Fitting a minibinder to an acidic protein surface

How can a helical binder grip a surface where glutamates lie among aromatic and other nonpolar side chains? Covering nonpolar groups is generally favorable, but taking water away from a carboxylate is costly. The strands and loops of this site, on a CXXC motif containing zinc binding protein from Mesangiospermae, pose that problem.

Target sequence: MVNYMLMITGELENLTNLQPQGGCDDPDFTYYFKVKCGNCGEVSQKETCVTLNETVPLPKSKGTTHLVQKCKFCDREGTILMIPGRGRPLTQEMSESGKFTPLMLLDSRGFEPVEFSFGTGWKAESMEGTKFDDIDLSGGEFAEYDEKGECPVMISNLRATFDVTK

Starting binder sequence: NRRSPAQRAFYAAARVLPRVREQERRRRSGEPAGGDDEIVEQLREVLRKRRELPPEKRRDAAGFLEYIARGASPELRARLEREIQ

Predicted starting complex, target first:
Amino acid sequence: MVNYMLMITGELENLTNLQPQGGCDDPDFTYYFKVKCGNCGEVSQKETCVTLNETVPLPKSKGTTHLVQKCKFCDREGTILMIPGRGRPLTQEMSESGKFTPLMLLDSRGFEPVEFSFGTGWKAESMEGTKFDDIDLSGGEFAEYDEKGECPVMISNLRATFDVTK
Amino acid sequence: NRRSPAQRAFYAAARVLPRVREQERRRRSGEPAGGDDEIVEQLREVLRKRRELPPEKRRDAAGFLEYIARGASPELRARLEREIQ
């Protein structure tokens, strides 16, 4: 088993606190990514998704997890368990310095999570306090005008990694 | 999913800003800073999209474009401001 921290960054113009709509532990927020098989090294062609509220039974024991999947090439079975409580919003300060913020910790067995995709369900706020809800990042960008701040707000150059943690 | 006309204008404007910033960076470092004509053409496309908006959204888009122009080197800024007028 290996713990992976999903880390994100992006360029925030006049925005701060980019995060899932319900916060970093939003039970309805869906994470989309591919998996690399730990046995044969093949990367899944389709994205999988996991959500804190959606659990499945473990295949050979009592308890639940968030993903149970078999490799289509070598039939290796693996699991991914989400561990909430460690995520932080991406602040404008982090964005300006090129820092990544942790979003969700994954306990992965048999698979390595790879290639995270930004989707819908994000929120952020302007530096003047204007709230932007239900942001769709599936196109890799967001742009609006903050009338209170008399300036645009933008998100671009989104990047993500899965970092092994101790 | 489906972007509104204002969102389409704002997204188009947002793509111009990095190009203006890269040109300013190059001028500050003494590097050649080509691409002014392309930036002006991209801004003209945003102005065309702005024309289709209701008055309040046109004012917002104008504010967006003025923000972009303020970040440009003096020579490019003068060209962009002429287009916005």

All structures and binding outcomes here are computed predictions, and none has been measured.

The 85-residue binder meets the target mainly through helices 1 and 3. Each candidate adds a mutation to the template, meaning the best design so far, and is compared with it. A mutation is carried forward only when its candidate becomes the template.

What does G63W do? Binder G63, in helix 3, only grazes target Y145.

Result. The candidate ranks far lower. W63 hydrogen-bonds to target E141 and lies against E141 and M154, with the binder in a different pose. The original arrangement probably has no room for an indole ring.

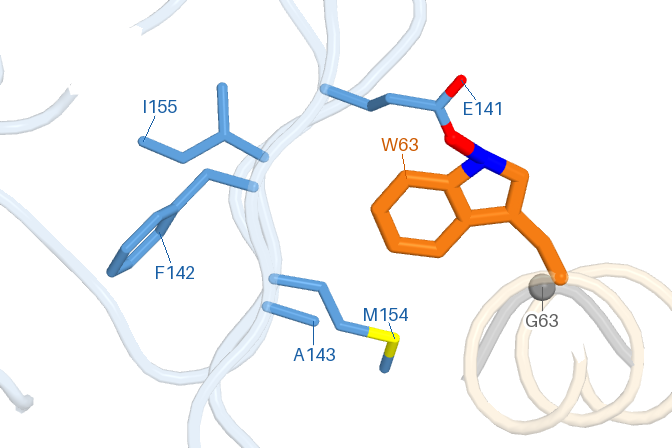
G63W near target E141, F142, A143 and M154, with the old binder laid onto the new pose, the old residue gray, the new orange and target residues blue. The close-ups each come from a single predicted structure, whose polar contacts are dashed; the text goes by what most predictions agree on, which may be fewer bonds.

Binder R21, in helix 1, forms a salt bridge with target E13. How does R21H fare?

Result. It is predicted to bind much worse, and the binder can no longer be placed reliably. Histidine is shorter and mostly uncharged, so it presumably cannot maintain the bridge.

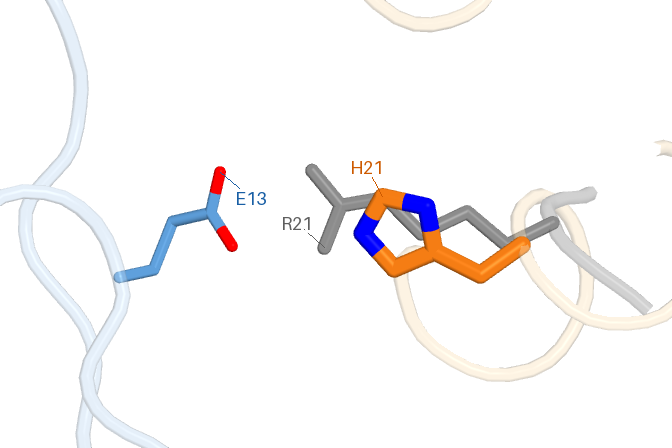
R21H and target E13, with the variant laid onto the earlier pose.

Binder D60, in helix 3, touches target Y145 and the similarly charged E147. What follows from D60R?

Result. The mutation is predicted to be beneficial, and this candidate becomes the template. R60 forms a salt bridge with target E144 and rests against E147. Binder K57 also pairs with E144, R59 meets E147, and Y11 hydrogen-bonds to the target's E141 backbone, although helix 1 gives up contacts with Y145 and M154. Relief of charge repulsion is a likely reason for the gain.

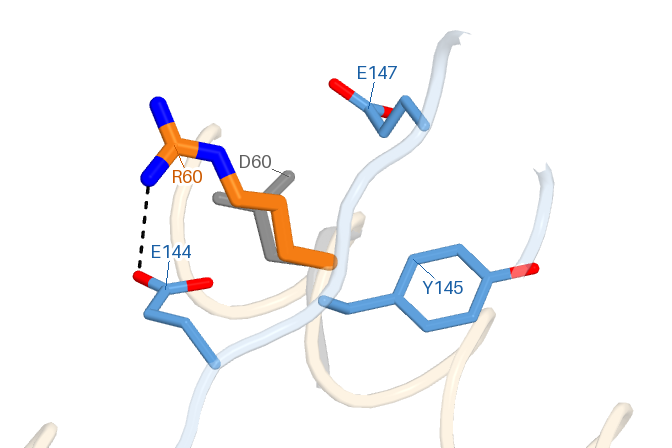
D60R beside target E144, Y145 and E147, with the old binder laid onto the new pose.

How does G63A compare, given that binder G63 lies just within reach of target Y145?

Result. It is expected to be a much weaker binder. A63 presses against Y145, the pose shifts, and the contacts of binder K57 with target E144 and binder R59 with target E147 are lost. Even a methyl group seems enough to displace helix 3.

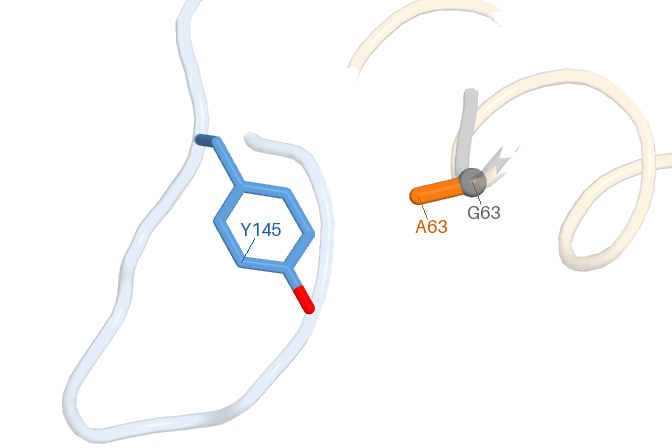
G63A and target Y145, with the old binder laid onto the new pose.

In the template, binder F64 of helix 3 rests against target Y145 and P152. What is the effect of F64M?

Result. The mutation is predicted to be strongly deleterious. M64 keeps P152 but loses Y145, and binder K57 parts from target E144. A flexible thioether is probably a poor substitute for a broad, rigid ring on this patch.

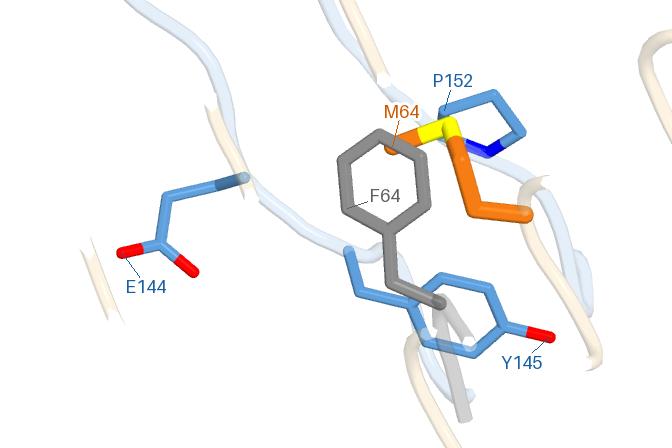
F64M near target E144, Y145 and P152.

What happens with G63V, at the binder glycine that brushes target Y145?

Result. This candidate ranks far below the template. V63 contacts Y145, but the binder shifts and its F10 leaves target A143 and E144. With tryptophan, alanine and valine all disfavored, the close approach here appears to need glycine.

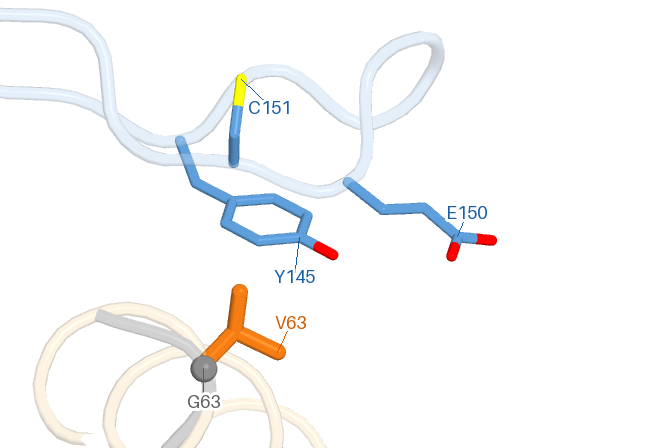
G63V near target Y145, E150 and C151, with the old binder laid onto the new pose.

Binder F10, in helix 1, lies over target A143 and E144. How does F10K do?

Result. By the model, it is much less likely to bind. K10 forms a salt bridge with E144 and a hydrogen bond to the A143 backbone, yet the pose moves and binder K57 loses its own bridge to E144. The new polar contacts apparently cannot make up for the ring.

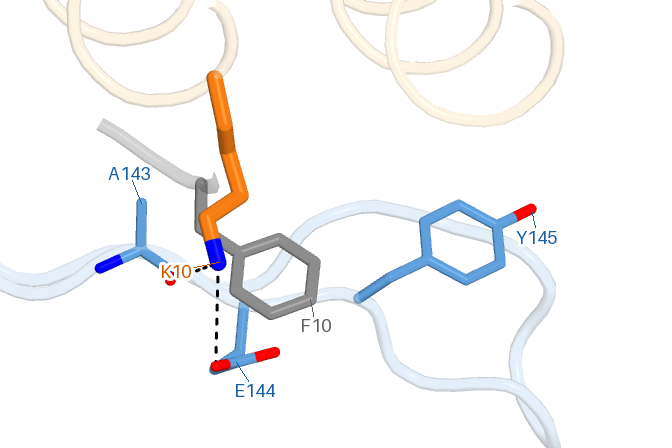
F10K beside target A143, E144 and Y145.

Binder R60 pairs with target E144 and touches E147. Where does R60Y rank?

Result. It ranks about level with the template, so R60 stays. In a shifted pose, Y60 lies against target Y145 and E147 and hydrogen-bonds to E147. Since an uncharged residue serves about as well, the earlier gain may owe more to removing aspartate than to adding a positive charge.

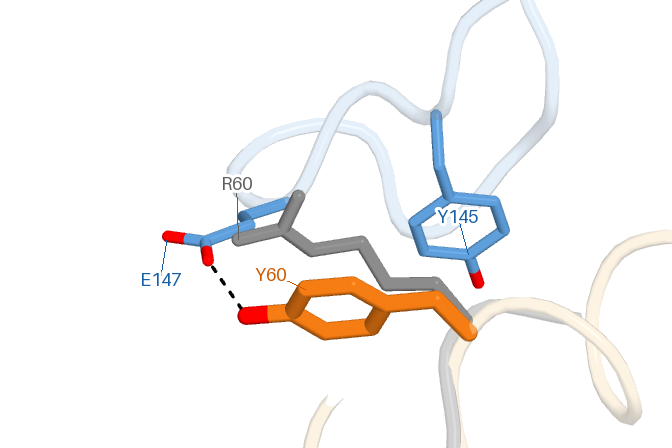
R60Y with target Y145 and E147, the old binder laid onto the new pose.

What does R59Y do? Binder R59, in helix 3, lies along target E147 and forms a salt bridge with it.

Result. Predicted binding is far worse, and no dependable pose emerges. Loss of the charge pair is a plausible cause, though there are no new contacts to check this against.

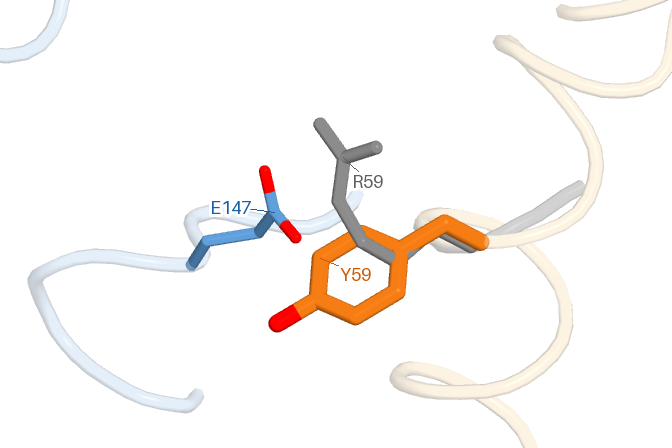
R59Y and target E147, with the variant laid onto the earlier pose.

Binder Y11, in helix 1, covers target E141, F142 and A143 and hydrogen-bonds to the E141 backbone. What comes of Y11H?

Result. The mutation is predicted to be neutral and is not kept. H11 covers the same residues without the hydrogen bond, while binder R60 gains a salt bridge to target E147. The bond made by tyrosine therefore looks dispensable.

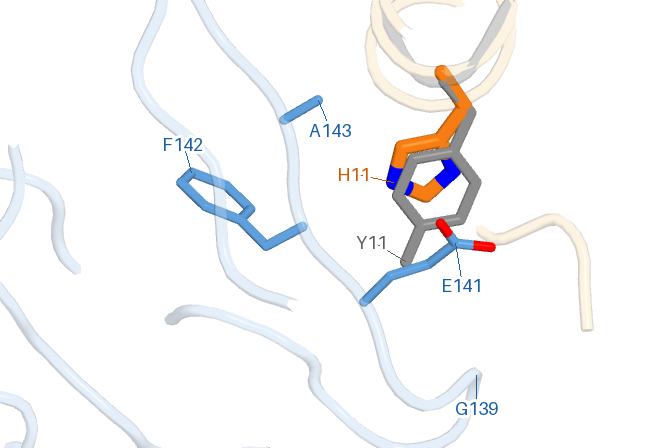
Y11H near target G139, E141, F142 and A143.

How does F10R fare, replacing the binder ring that sits on target A143 and E144?

Result. It ranks much lower. R10 touches E144 and forms a salt bridge with it, but contact with A143 is gone, as is the bridge from binder K57 to E144. Both lysine and arginine at position 10 may compete with K57 while giving up useful nonpolar surface.

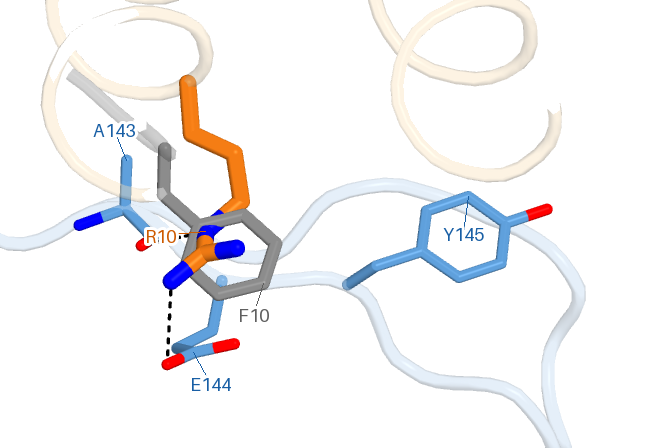
F10R beside target A143, E144 and Y145.

Binder K57, in helix 3, makes a salt bridge with target E144. What is the effect of K57H?

Result. The candidate is expected to be a far weaker binder. H57 finds no lasting partner on the target, the pose shifts, and binder R60 also loses its bridge to E144. The long, charged lysine probably helps hold this part of the helix in position.

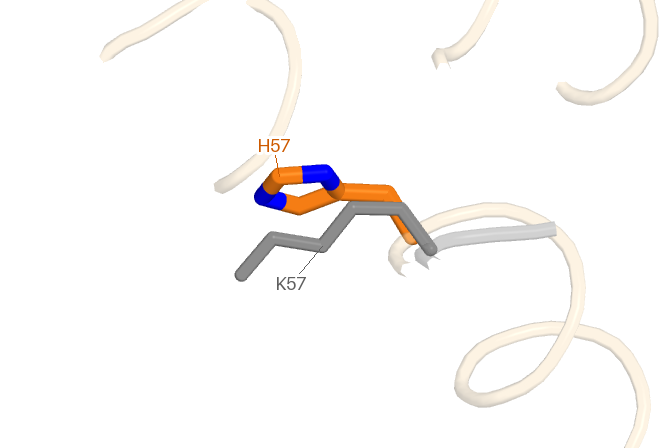
K57H, with the old binder laid onto the new pose and no target residue near enough to draw.

What follows from Y11L? Binder Y11 contacts target E141, F142 and A143, with a hydrogen bond to the E141 backbone.

Result. The candidate is predicted to bind better and becomes the template, with D60R retained. L11 touches the same residues without that bond, and binder Q7 gains a hydrogen bond to the target's A143 backbone. Compact, nonpolar leucine may fit this stretch better than either tyrosine or histidine.

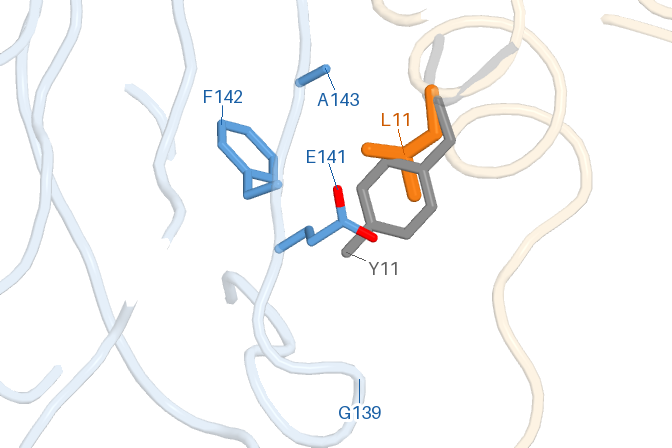
Y11L near target G139, E141, F142 and A143.

Binder A14, in helix 1, makes only glancing contact with target A143 and M154. How does A14Q compare?

Result. It ranks lower. Q14 settles against M154 and the other contacts are unchanged, so they do not explain the drop. One possibility is the cost of placing a polar amide beside methionine.

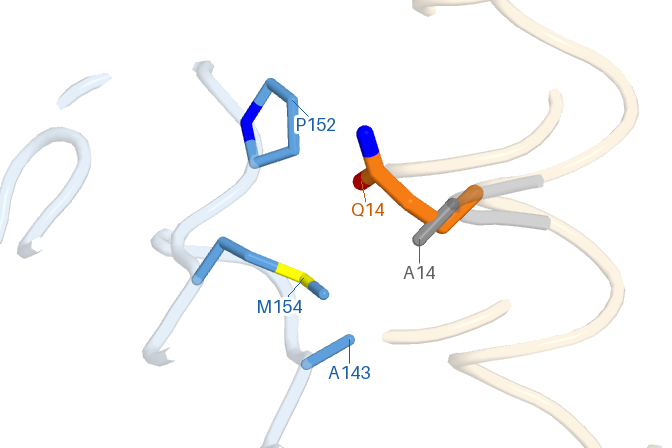
A14Q among target A143, P152 and M154.

Binder Q7, in helix 1, touches target F142 and hydrogen-bonds to the A143 backbone. What does Q7L do?

Result. Predicted binding is about the same, and Q7 stays. L7 keeps the F142 contact without the hydrogen bond, and binder L11 loses touch with target A143. This suggests that the Q7 bond is not essential, and that it may not account for the benefit of Y11L.

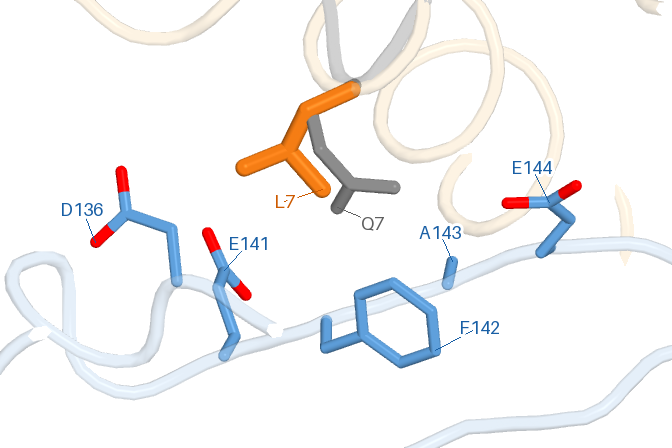
Q7L near target D136, E141, F142, A143 and E144.

The best design overall is D60R+Y11L, which ranks far higher than the starting binder and has a confidently predicted interface.

Final binder sequence: NRRSPAQRAFLAAARVLPRVREQERRRRSGEPAGGDDEIVEQLREVLRKRRELPPEKRRRAAGFLEYIARGASPELRARLEREIQ

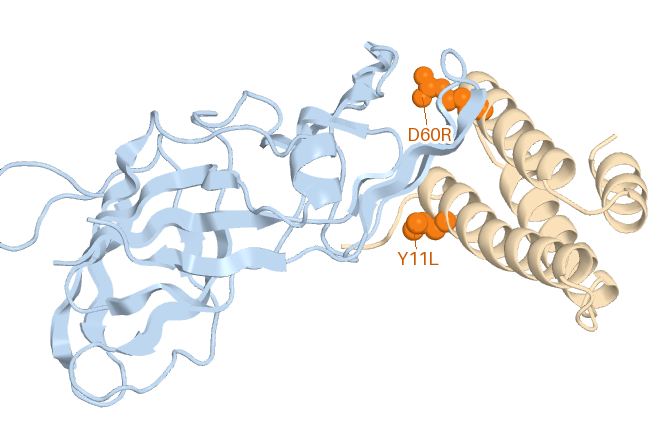
The final complex, with the target pale blue, the binder pale orange and the side chains of D60R+Y11L as orange spheres.

What, then, does this target want from a binder? The predictions favor nonpolar contacts bordered by long, positively charged side chains. On helix 1, they favor phenylalanine at binder position 10, over target A143 and E144, and leucine at 11, along E141 to A143. On helix 3, they favor the ring of F64 against target Y145 and P152. Around these, binder R21 pairs with target E13, K57 with E144, R59 with E147, and R60 with both E144 and E147, although tyrosine does about as well at 60. Position 7 accepts glutamine or leucine. Binder R3 and R15 also pair with target E141, and binder Y67 covers target C151 and P152, but these positions are untested.

The predictions argue against aspartate at binder position 60, anything larger than glycine at 63, glutamine in place of alanine at 14, and methionine at 64. They also disfavor trading the charged residues at 21 and 57 for histidine, or at 59 for tyrosine. Positive charge has to be well placed even on this acidic surface: at position 10, lysine and arginine each form a salt bridge and still rank far below phenylalanine.